The target is the lysophospholipase L1-like esterase from Thermosipho.

Target sequence: MVDKNVLVINIPCIGEDLNNELNKKVDEYNKIIHKLCKDYSFKLVDFNFWKKSQLKTNTNKYFIPKKPFKMVLDFIFVRSPKISNIVSKKRNLVPTIDGVHLNDHSARKLAELIKEKISSK

Starting binder sequence: QSKHIRIIVVVPNPEAEEYFKPDIERVREYLEESEYPEEIEIIFAYPLAYDLILEALEEEEENN

Predicted structure:
Amino acid sequence: MVDKNVLVINIPCIGEDLNNELNKKVDEYNKIIHKLCKDYSFKLVDFNFWKKSQLKTNTNKYFIPKKPFKMVLDFIFVRSPKISNIVSKKRNLVPTIDGVHLNDHSARKLAELIKEKISSK
Amino acid sequence: QSKHIRIIVVVPNPEAEEYFKPDIERVREYLEESEYPEEIEIIFAYPLAYDLILEALEEEEENN
């Protein structure tokens, strides 16, 4: 394999509550992903690390609503960069609009992280 | 010159893939705004599909 052009984005923590126990499972999966990247010399974009850094000590339990109407609204919010940042702020969320979907700031940051890894040796 | 960049996005399950697709498409748009000369291929992978990721990686190794 020509190894220089494969990037792996790991699994970001679930939600914006650092106390969420599902993140223990996420951490276990990310250990495997990190090992694969090391073993195969793939570049790793540690999106989980970045998302956690945005949360610091935040314990916001807001999470994706399962109702169809709210899902339609989230689709609209994701397509509107400025609105997505406003929604995050109004919900007291930081990188996401609902614990999963990225606001515009975070989408741009992920693109930046990817660009940095494409450019690295 | 490298003309192909393969980005593997690991998501926890198929439902999460559907939720993450719009975010990833927006990220792709921002990458393309940077005018990289490279083609970008995005592949979604699950932890449950872990063996499939390994098979794909091994297949590329054999072809090289």

All structures and effects on binding are computed estimates, and none has been tested experimentally.

## Trial 1: Y30S and L57F

Together, the binder substitutions Y30S and L57F are predicted to impair binding. Y30, in the binder's first helix, hydrogen-bonds to target D104 and lies against A107 and R108, whereas the short serine only grazes target R108 and A111. In the second helix, position 57 gives up a marginal contact with target Y40. Losing the tyrosine is the likelier cause, although the pairing leaves this open. Neither substitution is kept.

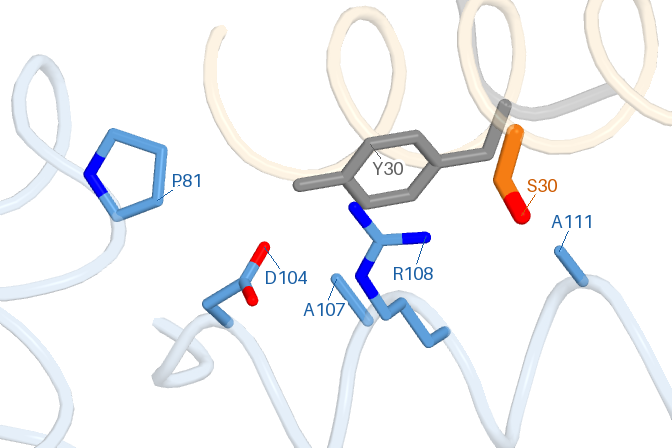
Y30S is shown with the old side chain in gray, the new one in orange, and target P81, D104, A107, R108 and A111 in blue. Only one of the repeated predictions is pictured each time, with dashes for its possible hydrogen bonds; some don't hold up in repeat predictions, and the text doesn't count them.

## Trial 2: S2G

S2G leaves predicted affinity essentially unchanged. The serine, early in the binder's first strand, only brushes target N5, so glycine apparently removes little of value. The starting design stands.

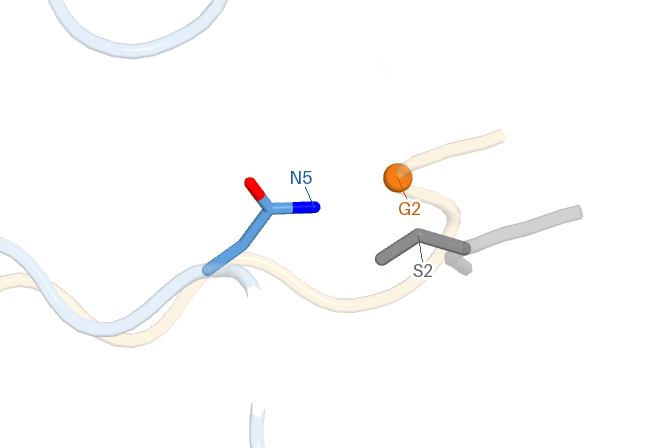
S2G is shown beside target N5.

## Trial 3: H4N, I5T and E61Q

The combination of H4N, I5T and E61Q comes out level in the prediction and is not adopted. Binder N4 gains a backbone hydrogen bond with target N5. Threonine, branched like the isoleucine it replaces, preserves the contact with target I118 and also meets N5. Binder position 61 engages the target in neither form.

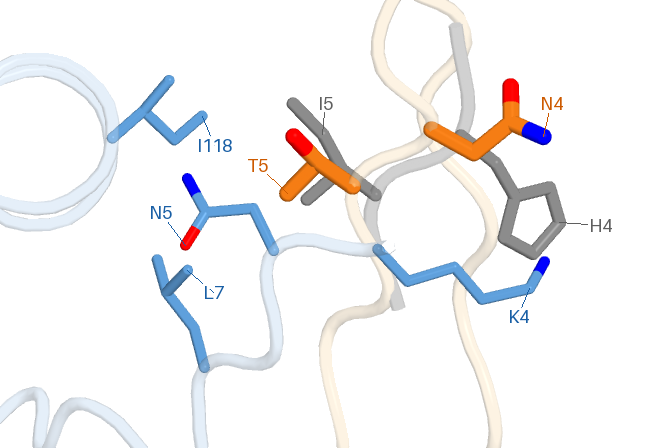
I5T and H4N appear with target K4, N5, L7 and I118.

## Trial 4: V9A, Y30S and L54I

With V9A, Y30S and L54I, predicted affinity decreases sharply, and the set is discarded. The variant cannot be placed reliably on the target, so its contacts are unknown. Beforehand, binder V9 lightly touches target I9, and binder L54 has no consistent partner. Removing Y30 may again contribute, but the individual effects cannot be separated.

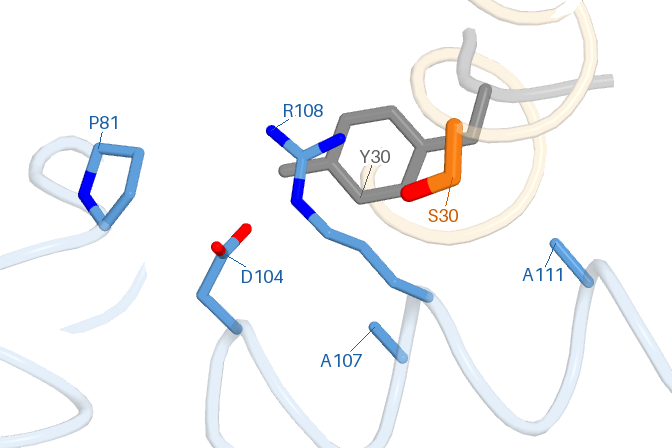
Y30S is drawn with target P81, D104, A107, R108 and A111.

## Trial 5: V27L and Y50W

The variant carrying V27L and Y50W comes out behind in the prediction and is dropped. Binder V27 sits against A107, L110 and A111 on a target helix, while the longer leucine trades A107 for I114. Tryptophan at binder position 50 loses a faint contact with target I32. Some contacts form elsewhere, but binder V10 loses its backbone hydrogen bond to target I9, and binder D23 its packing against target L102.

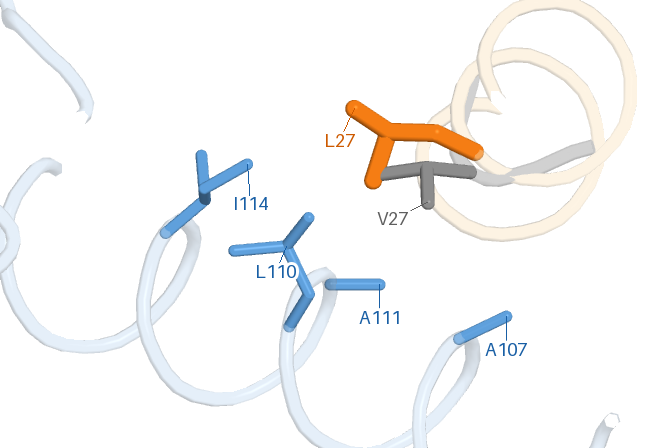
V27L is shown with target A107, L110, A111 and I114.

## Trial 6: V27L

V27L on its own is predicted to impair binding. Leucine again exchanges target A107 for I114, and a new contact between binder P22 and target V78 does not compensate. Since both side chains are hydrophobic, the difficulty is probably size: this patch seems to suit a compact residue. Valine stays.

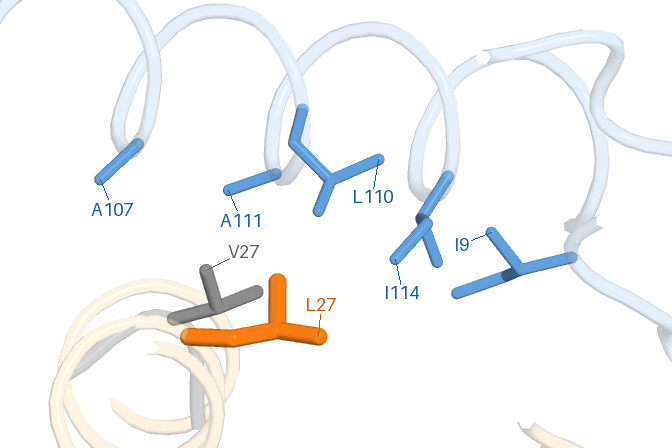
V27L appears among target I9, A107, L110, A111 and I114.

## Trial 7: P47A and E62A

P47A and E62A together are predicted to improve binding. In a binder loop, A47 lightly touches target I11 and Y29, where proline has no lasting contact. Position 62 stays out of the interface. Such faint contacts hardly explain the gain, though replacing proline may let the loop settle more freely. Both substitutions enter the best design so far.

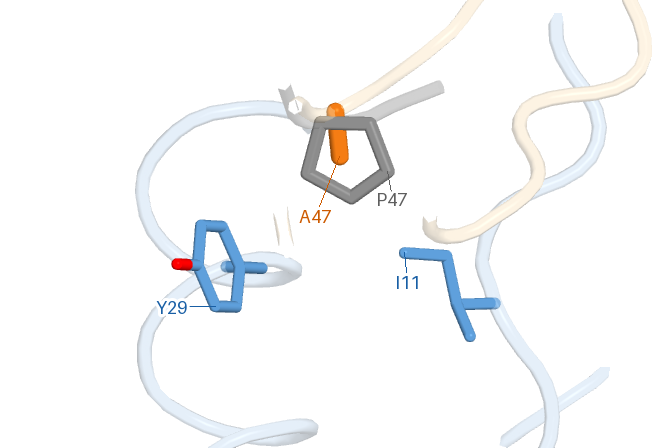
P47A is shown near target I11 and Y29.

## Trial 8: Y36E and L48D

After Y36E and L48D, predicted affinity is about the same, and neither is retained. Glutamate gives up the tyrosine's packing against target K115 and I118. Binder position 48 still skims target Y29, while binder A47 settles more firmly against that ring. Either the loss and gain offset each other, or binder Y36 contributes little.

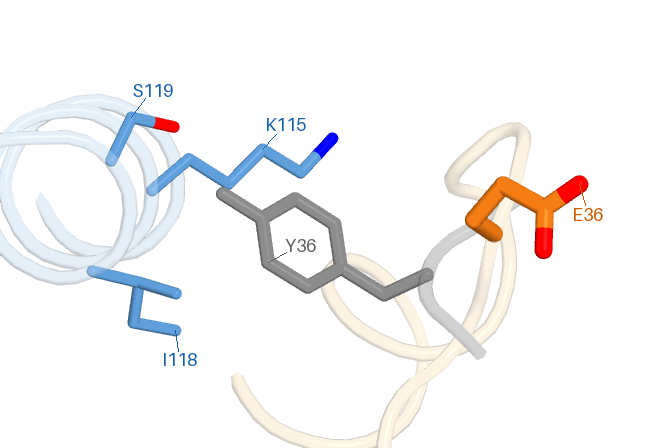
Y36E is drawn with target K115, I118 and S119.

## Trial 9: V27P, S34K and E55N

V27P, S34K and E55N make no appreciable difference to predicted binding and are set aside. Proline preserves the valine's contacts with target A107, L110 and A111, consistent with a preference for compact side chains. Binder position 34 loses target K115, and position 55 loses both target L22 and a salt bridge to K25. The pose also shifts: binder R26, A47 and Y50 gain contacts with target V78, Y29 and I11, respectively, while binder V10 loses its backbone bond to target I9. These changes may roughly cancel.

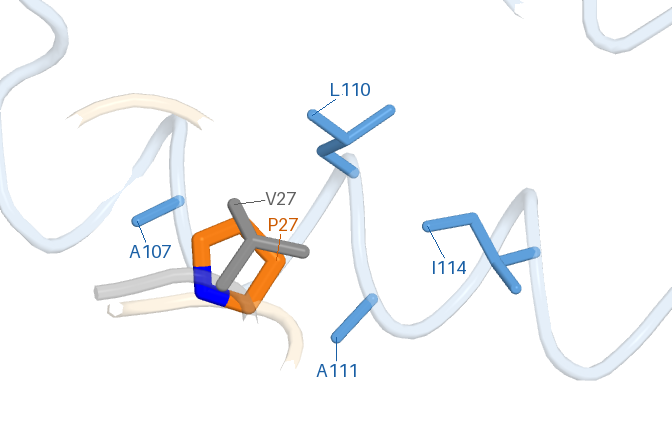
V27P appears with target A107, L110, A111 and I114.

## Trial 10: E60S

E60S is neutral in the prediction and is not taken forward here. Neither glutamate nor serine makes a persistent target contact from this end of the binder's second helix.

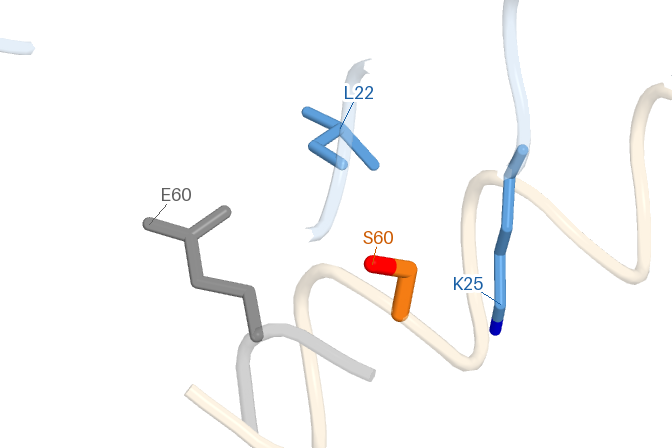
E60S is shown with target L22 and K25, the old binder overlaid on the new pose.

## Trial 11: L57F, E60S and E61A

With L57F, E60S and E61A, predicted affinity increases, and all three join the best design so far. Previously, binder L57 rests against target I64 and K66, and binder E61 grazes that lysine. Now F57 occupies a different, largely hydrophobic patch formed by target V8, L36, C37, Y40 and F42. Binder S60 meets target V6 and F42, binder A61 and E58 respectively pack against and hydrogen-bond to target Y40, and binder A47 and L48 rest on target Y29.

Plausibly, the aromatic ring anchors the helix while the smaller, uncharged neighbors let it approach. Context seems to matter, since E60S alone is neutral and F57 does not find this patch in trial 1.

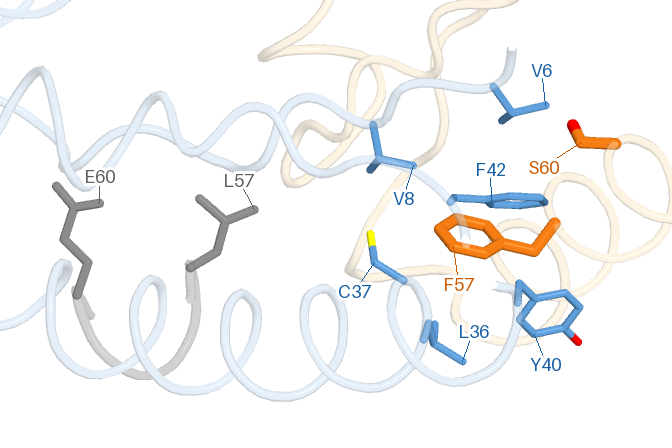
L57F and E60S are shown with target V6, V8, L36, C37, Y40 and F42, the old binder overlaid on the new pose.

## Trial 12: I7F, F57Y and E58I

I7F, F57Y and E58I come out about even with the best design so far in the prediction, and are not kept. Binder position 7 loses target I9, position 58 loses its hydrogen bond and packing with target Y40, and Y57 leaves the hydrophobic patch to brush target F63 and P65. These losses do not explain the level outcome, and because the pose differs, the trial says little about tolerance at the original sites.

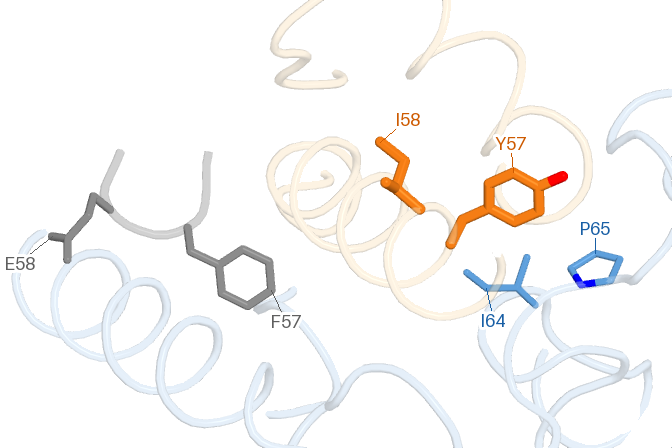
F57Y and E58I appear with target I64 and P65, the old binder superimposed on the new pose.

## Trial 13: I53L

I53L comes out ahead in the prediction and is carried forward. Leucine reaches target L36, whereas isoleucine has no stable partner. The two are equal in size, so branching farther from the backbone probably gives a better fit, extending the hydrophobic contact one helical turn from binder F57.

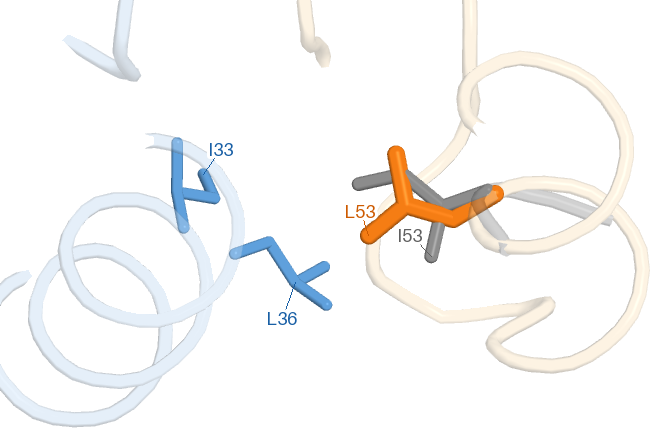
I53L is drawn beside target I33 and L36.

## Trial 14: Y19S

Y19S has little effect on predicted affinity, and tyrosine is retained. The backbone hydrogen bond to target H101 survives, and serine replaces packing against that histidine with a further hydrogen bond. Neighboring binder F20 moves from target V100 to L102. The ring at position 19 thus appears dispensable.

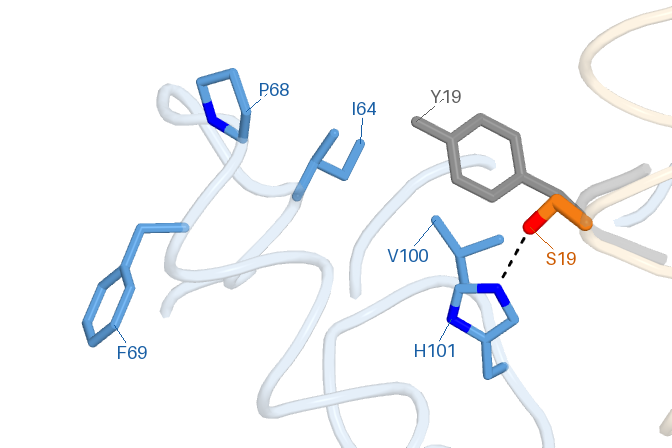
Y19S is shown with target I64, P68, F69, V100 and H101.

## Trial 15: F57L

The reversion F57L is predicted to impair binding, so phenylalanine stays. Leucine still touches target L36, Y40 and F42 but no longer reaches V8 or C37, and binder Y50 loses target I32. This substitution isolates position 57 and suggests that the broad ring fills the patch more completely than leucine can.

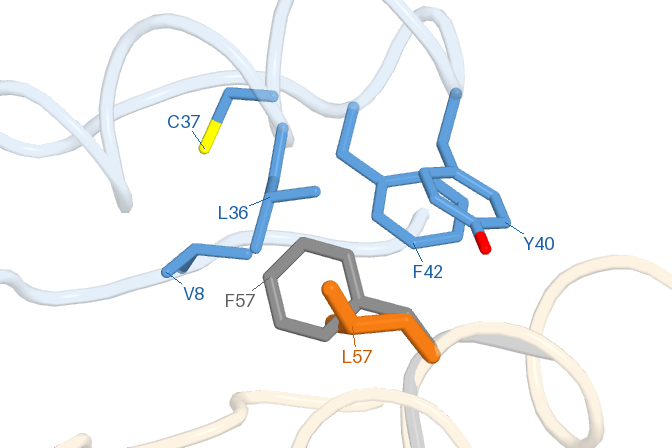
F57L appears among target V8, L36, C37, Y40 and F42.

## Trial 16: E33D

With E33D, predicted binding holds steady, and the substitution is not adopted. The shorter aspartate loses only a glancing contact with target R108, which suggests that this position is peripheral.

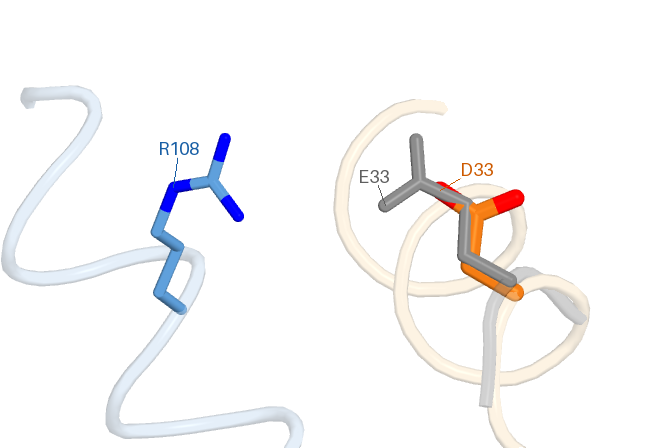
E33D is drawn with target R108.

## The final design and the target's preferences

The best design overall is that of trial 13, carrying P47A, I53L, L57F, E60S, E61A and E62A. It comes out far ahead of the starting design in the prediction, and its interface is modeled with confidence.

Final binder sequence: QSKHIRIIVVVPNPEAEEYFKPDIERVREYLEESEYPEEIEIIFAYALAYDLLLEAFEESAANN

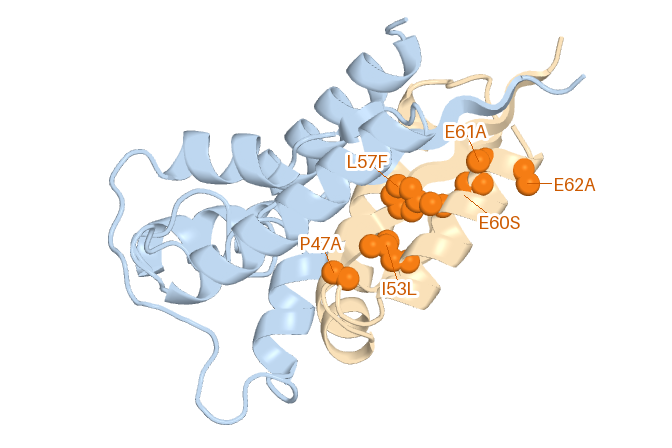
The whole final complex is shown with the target in pale blue, the binder in pale orange, and side chains that differ from the start as orange spheres.

The predictions favor a binder that pairs one strand with the target and adds contacts from two helices. Binder R6, I8 and V10 form backbone hydrogen bonds along target N5, L7 and I9, supported by branched hydrophobic side chains at binder positions 5, 7, 8 and 10.

In the first helix, the predictions favor a compact residue such as valine at position 27, facing target A107, L110 and A111. They probably also favor tyrosine at 30, which combines packing with a hydrogen bond to target D104, although it is never changed alone. Binder D23 and R26 add polar contacts whose importance is untested.

Alanine at binder loop position 47, beside target Y29, is favored in combination with A62. In the second helix, the clearest preferences are leucine at 53 against target L36, and phenylalanine at 57 in the patch of target V8, L36, C37, Y40 and F42. Small residues at binder positions 60 and 61 accompany that arrangement, as does the hydrogen bond from binder E58 to target Y40. The predictions argue against leucine at binder positions 27 or 57 and, less certainly, against serine at 30.